# Antibody variants against the biotin carboxyl carrier protein

The target is the biotin carboxyl carrier protein subunit of acetyl-CoA carboxylase from Bacillales: MENLTAMMAGSVWKCLVSVGDEISSDQDYVILESMKMEIPHTAPYKCKVVNVFVNEGDFVNEGDSLIQVEKLG

Starting Fv, numbered sequentially along each chain: VH: QVQLVQSGAEVKKPGASVKVSCKASGYTFTDYGIHWVRQAPGQGLEWMGRIDPLEGDAKYAPRLQDRVTMTRDTSTSTVYMELSSLRSEDTAVYYCARKSPDDHYQLSGMAYWGQGTTVTVSS VL: DVVMTQSPLSLPVTLGQPASISCKSSQSLLYSLGGNALNWFQQRPGQSPRRLIYKASNLDSGVPDRFSGSGSGTDFTLKISRVEAEDVGVYYCMQSLFGPPTFGQGTRLEIK

A model of the two together, with the target as the first chain:
Amino acid sequence: MENLTAMMAGSVWKCLVSVGDEISSDQDYVILESMKMEIPHTAPYKCKVVNVFVNEGDFVNEGDSLIQVEKLG
Amino acid sequence: QVQLVQSGAEVKKPGASVKVSCKASGYTFTDYGIHWVRQAPGQGLEWMGRIDPLEGDAKYAPRLQDRVTMTRDTSTSTVYMELSSLRSEDTAVYYCARKSPDDHYQLSGMAYWGQGTTVTVSS
Amino acid sequence: DVVMTQSPLSLPVTLGQPASISCKSSQSLLYSLGGNALNWFQQRPGQSPRRLIYKASNLDSGVPDRFSGSGSGTDFTLKISRVEAEDVGVYYCMQSLFGPPTFGQGTRLEIK
Repeated sequence: MENLTAMMAGSVWKCLVSVGDEISSDQDYVILESMKMEIPHTAPYKCKVVNVFVNEGDFVNEGDSLIQVEKLG
Repeated sequence: QVQLVQSGAEVKKPGASVKVSCKASGYTFTDYGIHWVRQAPGQGLEWMGRIDPLEGDAKYAPRLQDRVTMTRDTSTSTVYMELSSLRSEDTAVYYCARKSPDDHYQLSGMAYWGQGTTVTVSS
Repeated sequence: DVVMTQSPLSLPVTLGQPASISCKSSQSLLYSLGGNALNWFQQRPGQSPRRLIYKASNLDSGVPDRFSGSGSGTDFTLKISRVEAEDVGVYYCMQSLFGPPTFGQGTRLEIK
């Protein structure tokens, strides 16, 4: 299991996944907004979502956990 | 090993549509997204969008979102890019591309490239 | 959109000499854990682009070690320590942190 973390500080603009979802590599799971720019967070590999630690509108700091995944395949 | 093989060259008139295919092999098709990038003659590279083949979801460049559609057929391991309402400035080579499995970084997903498909739009 | 600006746009180089290409981003590409979302591509005449470098300094598999990438934040450099004839082509940087991904305008490397 691995926690996928915020690449920089920002507000959670979209949360696109729920616990139990399977997501492919390059699939967006969270989009942050910072400096009026979108920062998409995409899965680094095919995985299953085990936990979601954020809600839309939350502020996160760089390095904060966004979701927890289990690598598939 | 990993191969992306694209459909052949096309000549179109303004106002028509074109649909370019990209057939993937050498890996599990639904594991990786496919990007599309185009290059007008003598010009640089422009990202057009990405399709996630597992659910078929696509994200498009804002400049093109009104005219581009990306789809996939999992039974043939093929993605498609369709560009409608063609203009002369859409004349370009169109490429599909996929990330490396060693590439854990998001959006750096253009390690493997198709051979390119030339689309010519002329009156 | 994040603007990527390359210099020079044309780079004539003598065989065996070093080459250096600059890429500047309109936004910082630095993200958590000290990474930079900057990629370099090579396009030889008549060929598809080939990725050389990801995360500013990581050499892609099969890329010769005469290529190197450096830089952080907004300023990045691709270096070729000893230019060979096969290095002729156009080089592009691309940012991959902000949506949509965007490319520099390209640097044409030629042997003089």

Every structure and outcome here comes from computational prediction, not from an assay.

## CDR-H3 and the VL loops

Problem 1. VL Tyr31 and Leu97 rest against target Met7, the leucine also against Ile39; VH Tyr105 and Leu107 make no steady contact. What's the verdict on VH Y105R + L107G with VL Y31I + L97Y?

Solution. Unfavourable, with much weaker predicted binding. No reliable pose emerges to explain why. The start remains the template, the best design so far.

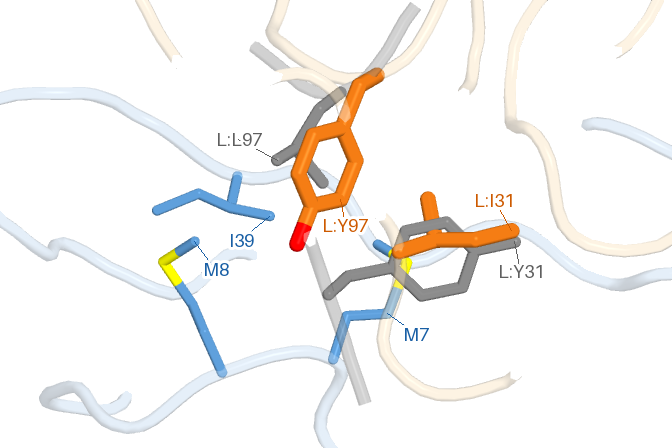
VL L97Y + Y31I beside target Met7, Met8 and Ile39, with old side chains gray, new ones orange and target residues blue. Dashes in these pictures mark polar contacts in a single prediction; some don't hold up in repeat predictions, and the text doesn't count them.

Problem 2. VH His104 only grazes target Pro44. Should we expect VH H104Q to boost binding?

Solution. Yes, a large boost is predicted, and this becomes the template. Gln104 lies against target Leu4 and Pro44 and hydrogen-bonds to Thr5. VH Lys99 gains a salt bridge to target Asp26, although VH Asp31 loses one. The flexible amide probably fits here better than histidine's ring.

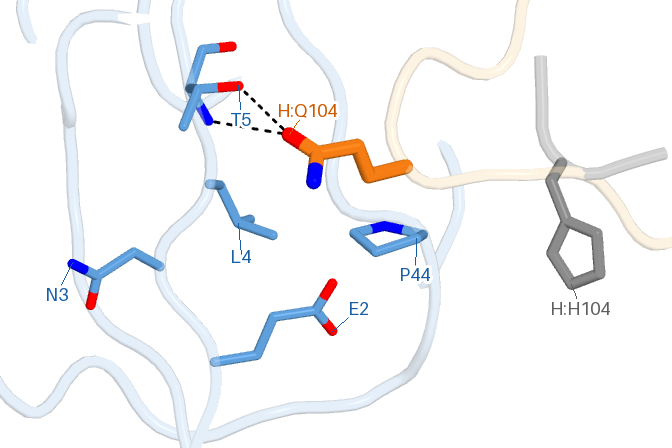
VH H104Q near target Leu4, Thr5 and Pro44, with the old binder overlaid.

Problem 3. VH Asp103 brushes target Pro44, and VH Tyr105 contacts target Thr5 and Met7. VL Phe98 covers target Met8, Met37 and Ile39, while VL Gly99 pairs backbones with target Glu38. Does VH D103L + Y105S with VL F98W + G99W weaken the interaction?

Solution. Yes, the modelled interaction weakens sharply. Both tryptophans preserve the old contacts, but VH positions 104 and 105 lose hydrogen bonds to target Thr5, which may contribute.

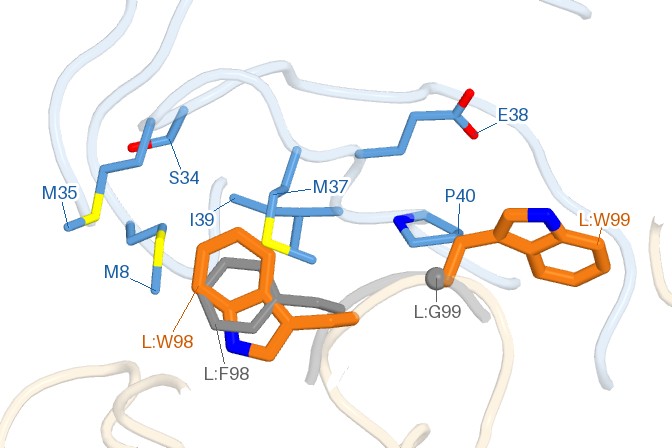
VL F98W + G99W beside target Met37, Glu38 and Ile39.

Problem 4. VH Asp57 skims target Gln27, VH Tyr105 contacts target Thr5 and Met7, and VH Gln106 meets target Pro44. VL Ala37 has no steady partner. Is VH D57I + Y105T + Q106S with VL A37S an upgrade?

Solution. No, a large predicted downgrade. VH Ser106 reaches target Thr42, but this apparently cannot offset VH positions 104 and 105 letting go of target Thr5.

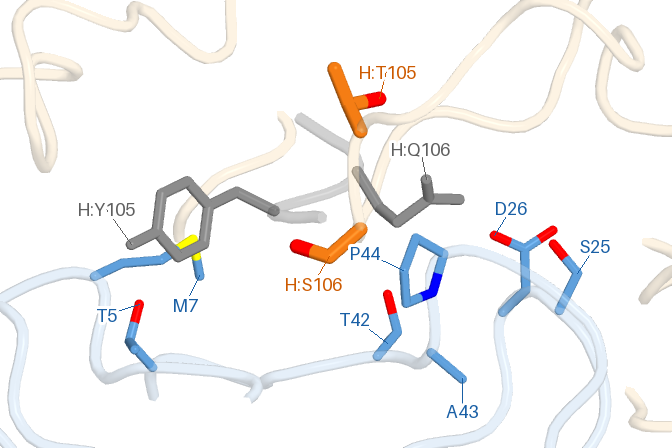
VH Q106S + Y105T near target Thr5, Thr42 and Pro44.

Problem 5. VH Thr30 and Gly33 lightly touch the target's Ser24–Asp26 stretch; VH Leu107 and VL Leu97 contact target Met7. Is VH T30L + G33S + L107Y with VL L97F worse at binding than the template?

Solution. Yes, it is predicted to be worse. VH Tyr107 adds a hydrogen bond to target Pro40 and VL Phe97 adds nonpolar contacts, but VH Asp52 and Leu54 lose contacts with target Ser24. The added bulk may shift the binder.

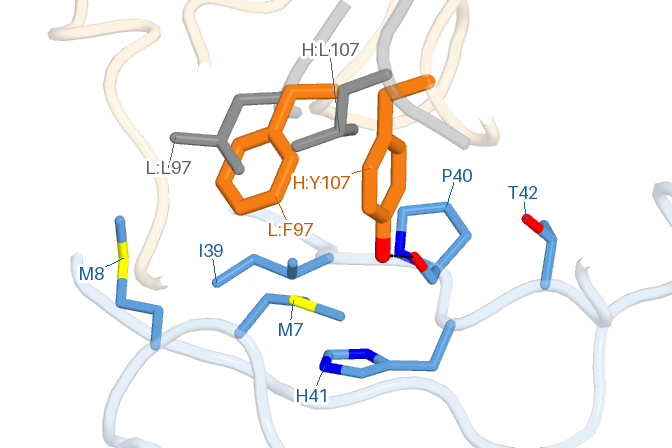
VL L97F and VH L107Y around target Met7, Ile39 and Pro40.

## The target's acidic loop and its flanks

Problem 6. VH Arg50 bonds to target Asp26 and Asp28. VH Tyr105 contacts target Thr5 and, like VL Leu97, target Met7; VL Gly99 bonds to target Glu38. Does VH R50S + Y105W with VL L97I + G99E render the binder less effective?

Solution. Yes, far less effective in the prediction, with no dependable pose. Removing a positive charge and adding a negative one plausibly suits this acidic surface poorly.

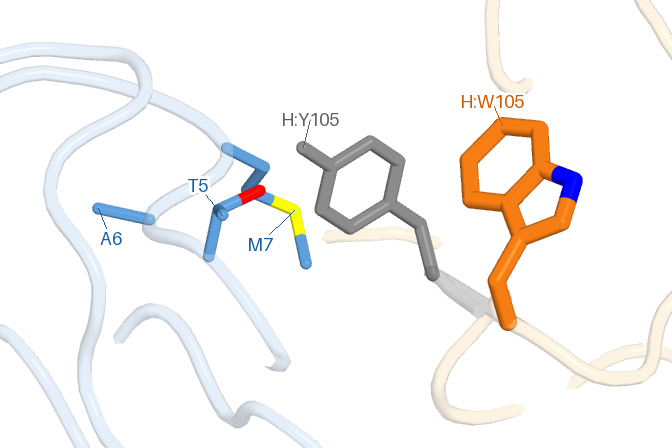
VH Y105W near target Thr5 and Met7, overlaid on the template's pose.

Problem 7. VH Lys99 forms a salt bridge with target Asp26. What's the verdict on VH K99N?

Solution. Unfavourable: computed binding falls steeply. Asn99 hardly reaches the aspartate, and VH Lys59 loses its bridge to target Asp28. The position probably needs lysine's length and charge.

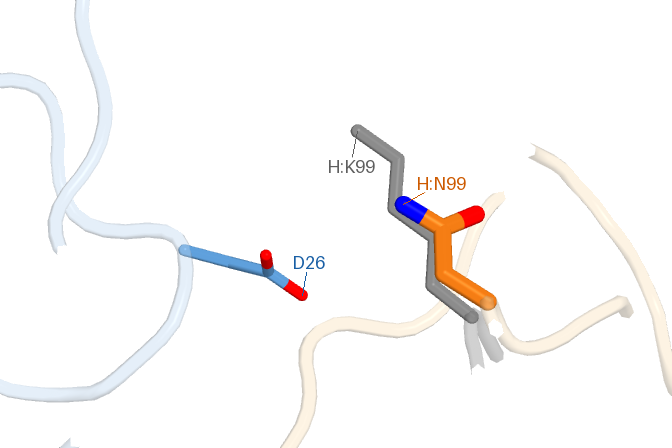
VH K99N beside target Asp26.

Problem 8. VH Arg50 holds target Asp26 and Asp28, VH Glu55 grazes target Glu22 and Gln27, and VH Gln104 contacts target Leu4, Thr5 and Pro44. VL Ser32 meets target Met7 and Glu62. Should we expect VH R50K + E55N + Q104Y with VL S32R to boost binding?

Solution. Yes, a boost is expected, and all four enter the template. VH Lys50 keeps arginine's contacts. New hydrogen bonds join VH Asn55 to the target's Glu22 backbone, VH Tyr104 to target Glu2, and VL Arg32 to target Thr5. Removing an acid near target Glu22 may help, though no mutation is isolated.

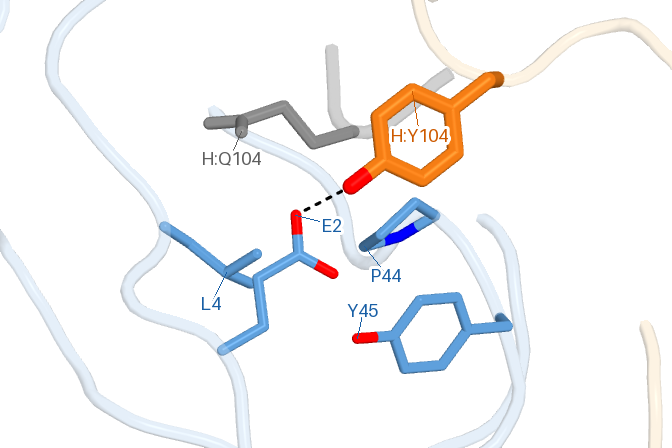
VH Q104Y near target Glu2, Pro44 and Tyr45, with the old binder overlaid.

Problem 9. VH Lys50 and Lys59 bridge to target Asp28, VH Tyr104 contacts target Glu2, Pro44 and Tyr45, and VL Phe98 covers target Met37 and Ile39. Is VH K50R + K59V + Y104W with VL F98H an upgrade?

Solution. No, a steep predicted downgrade, with the pose uncertain. Giving up a salt bridge and making a nonpolar contact more polar are possible causes.

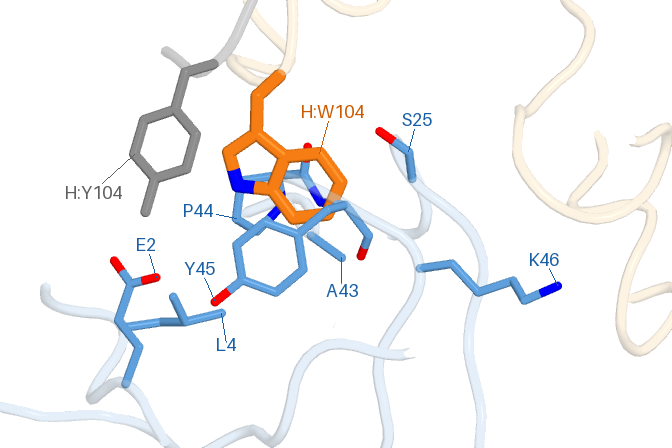
VH Y104W near target Pro44 and Tyr45, overlaid on the template's pose.

Problem 10. VH Lys99 engages target Ser25 and Asp26; VH Tyr104 reaches target Glu2, Pro44 and Tyr45. Does VH K99G + Y104N weaken the interaction?

Solution. Yes, the predicted interaction is far weaker, and the binder cannot be placed reliably. Given trial 7, losing the lysine is the likelier cause.

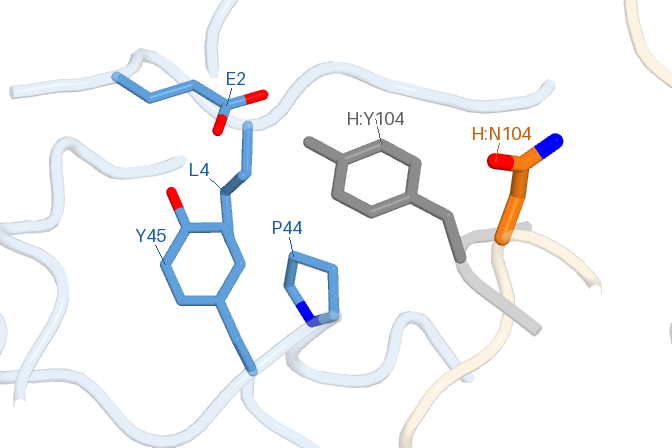
VH Y104N near target Glu2 and Pro44, overlaid on the template's pose.

Problem 11. VH Tyr32 touches target Ser25, VH Lys50 holds target Asp26 and Asp28, and VH Asn55 bonds to target Glu22. VL Leu97 skims the target around Glu38. Is VH Y32T + K50N + N55F with VL L97D worse at binding than the template?

Solution. Yes, much worse by prediction, without a trustworthy pose. Charge may matter again: a lysine disappears and an aspartate arrives near a target glutamate.

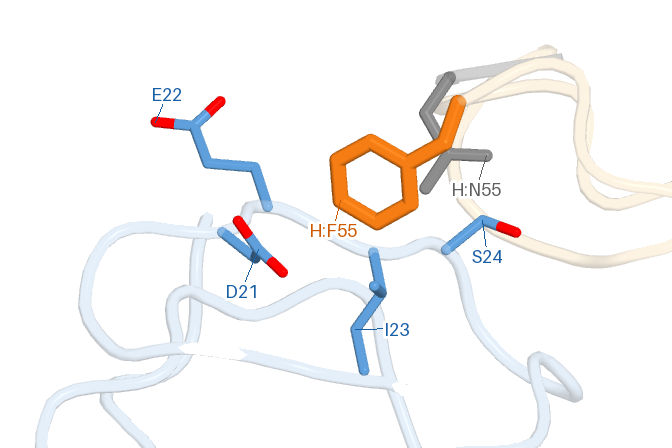
VH N55F near target Glu22, overlaid on the template's pose.

## CDR-L1 and target Met7

Problem 12. VH Asp31 bonds to target Ser25 and Lys46, VH Lys99 to target Ser25, and VH Tyr104 to target Glu2. VL Arg32 contacts target Thr5, Met7 and Glu62. Does VH D31K + K99H + Y104V with VL R32Y render the binder less effective?

Solution. Yes, far less effective as modelled, and the pose is unresolved. Besides the loss of VH Lys99, repulsion between VH Lys31 and target Lys46 may contribute.

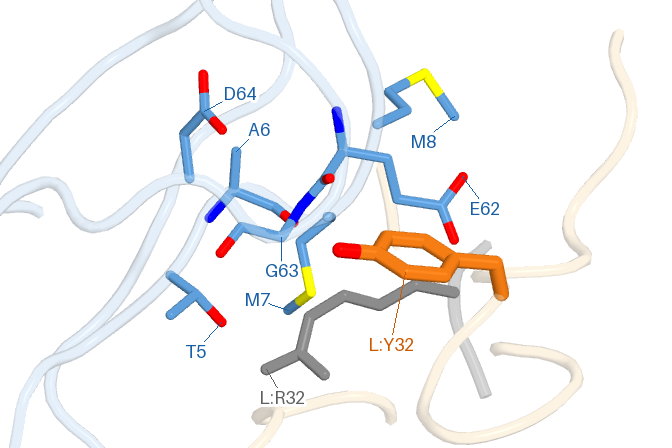
VL R32Y near target Met7 and Glu62, overlaid on the template's pose.

Problem 13. VH Lys50 holds target Asp26 and Asp28, VH Asp52 contacts target Ser24 and Gln27, and VL Tyr31 and Arg32 meet target Met7. What's the verdict on VH K50R + D52N with VL Y31E + R32W?

Solution. Unfavourable, with far weaker computed binding. Most contacts survive, but VH Asn52 lacks the bond to the target's Ser24 backbone and VH Lys59 loses its salt bridge. Glutamate is also probably a poor partner for methionine.

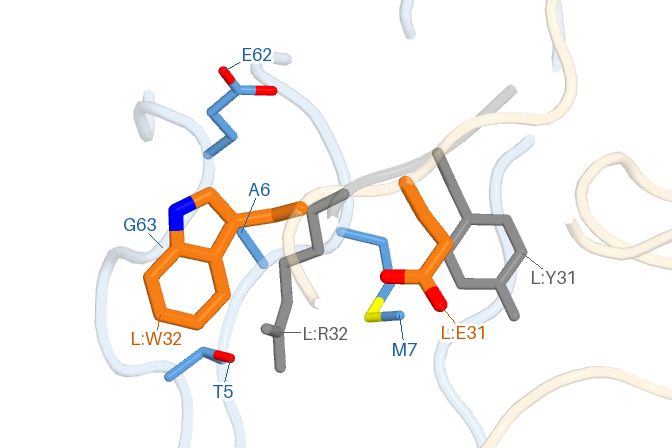
VL R32W + Y31E beside target Met7, Glu62 and Gly63.

Problem 14. VH Asp31 bonds to target Ser25 and Lys46; VH Ser108 has no steady contact. VL Gln27 grazes target Met37, and VL Arg32 contacts target Thr5, Met7 and Glu62. Should we expect VH D31Y + S108N with VL Q27K + R32T to boost binding?

Solution. No, expect a large decline. With no reliable pose, the loss of VH Asp31's salt bridge is only a possible explanation.

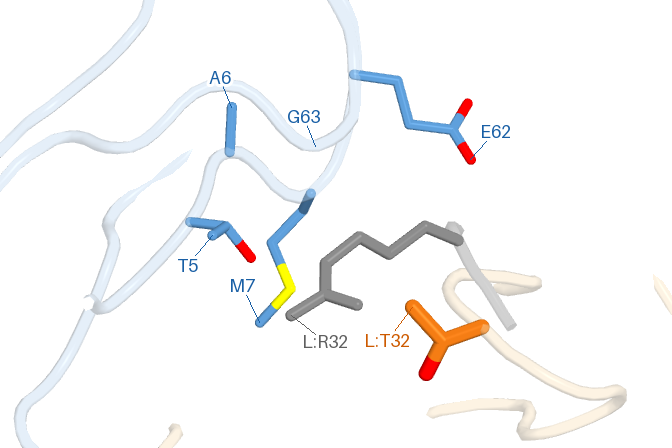
VL R32T near target Thr5 and Met7, overlaid on the template's pose.

## CDR-H2 and CDR-H3

Problem 15. VH Asn55 hydrogen-bonds to the target's Glu22 backbone. Does VH N55Y weaken the interaction?

Solution. Yes, the modelled interaction weakens. Tyr55 merely brushes that glutamate, and VH Asp52 loses its hydrogen bonds to target Ser24. The ring probably cannot sit where the small amide does.

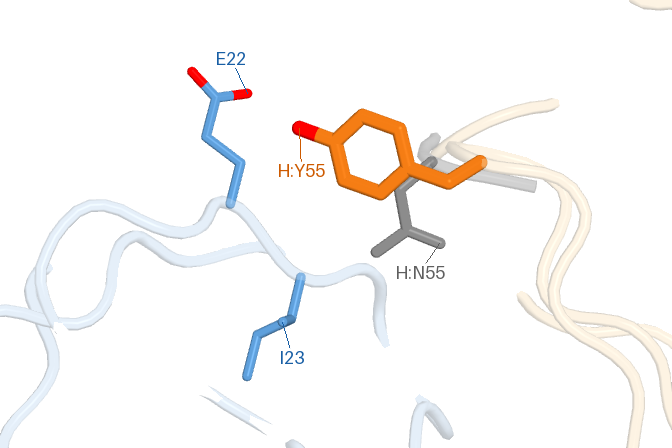
VH N55Y beside target Glu22 and Ile23.

Problem 16. VH Tyr104 contacts target Glu2, Pro44 and Tyr45; VL Arg32 contacts target Thr5, Met7 and Glu62. Is VH Y104T + VL R32S an upgrade?

Solution. Yes, a predicted upgrade, and the new template. VH Thr104 only skims target Pro44, while VL Ser32 retains target Met7 and Glu62. These reduced contacts do not explain the gain, but smaller side chains may let VH Gln106 settle into its new contact with target Tyr29.

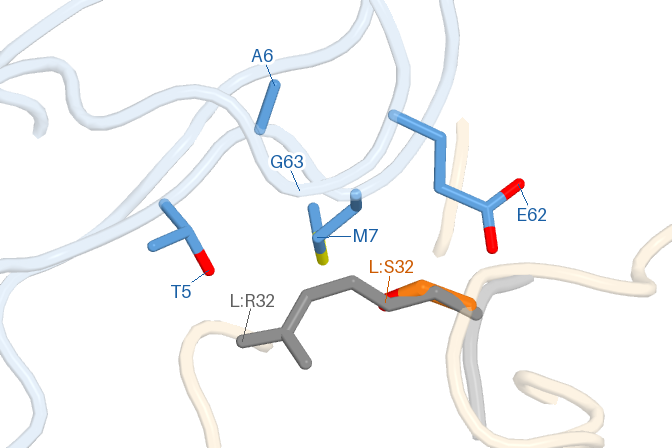
VL R32S beside target Thr5, Met7 and Glu62.

Problem 17. VH Asp52 bonds to target Ser24, VH Asp57 grazes target Gln27, and VH Gln106 bonds to target Thr5, Tyr29 and Thr42. VL Tyr31 rests on target Met7. Is VH D52N + D57I + Q106G with VL Y31D worse at binding than the template?

Solution. Yes, predicted binding is far worse. VH Gly106 keeps only a bond to target Thr42, and VH Asn52 and Asn55 lack the earlier bonds to the target's backbone. The thinner polar network is a likely cause.

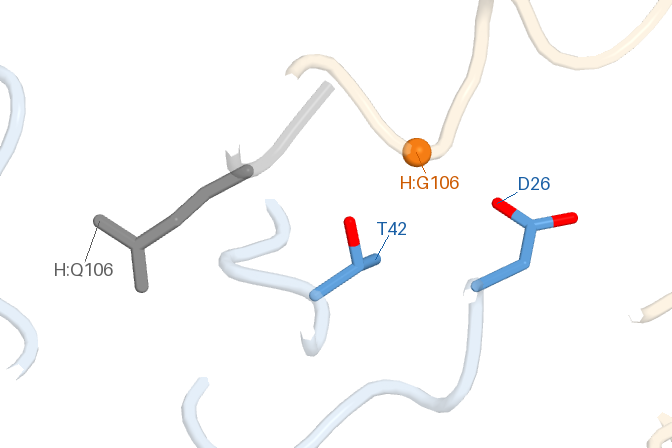
VH Q106G near target Asp26 and Thr42, with the old binder overlaid.

## The whole interface

The best design comes from trial 16. It carries VH R50K + E55N + H104T and is predicted to bind far better than the start: VH: QVQLVQSGAEVKKPGASVKVSCKASGYTFTDYGIHWVRQAPGQGLEWMGKIDPLNGDAKYAPRLQDRVTMTRDTSTSTVYMELSSLRSEDTAVYYCARKSPDDTYQLSGMAYWGQGTTVTVSS VL: DVVMTQSPLSLPVTLGQPASISCKSSQSLLYSLGGNALNWFQQRPGQSPRRLIYKASNLDSGVPDRFSGSGSGTDFTLKISRVEAEDVGVYYCMQSLFGPPTFGQGTRLEIK

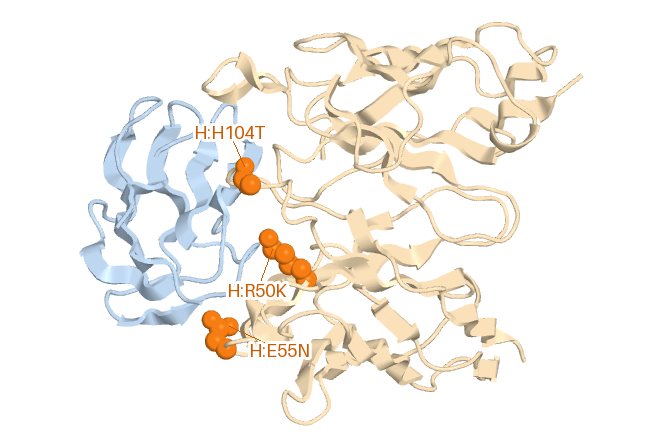
The final complex, with the target pale blue, the binder pale orange and side chains that differ from the start as orange spheres.

The predictions favour positive side chains at VH 50, 59 and 99, facing target Asp26 and Asp28. Nearby, they favour small hydrogen-bonding residues: VH Asp31 for target Ser25 and Lys46, VH Asp52 for target Ser24, and VH Asn55 for target Glu22. VH Gln106 links target Thr5, Tyr29 and Thr42. At VH 104, glutamine beats histidine, yet a lightly engaged threonine also serves.

The target's methionines and Ile39 are met by the nonpolar surfaces of VH Leu107, VL Tyr31 and VL Phe98, while VL Ser32 and Gly99 supply backbone bonds.

Single mutations argue most directly against shortening VH Lys99 or putting a ring at VH 55. Combined mutations also suggest avoiding new acids in the VL loops and keeping the hydrogen bonds of VH Asp31, Asp52 and Gln106.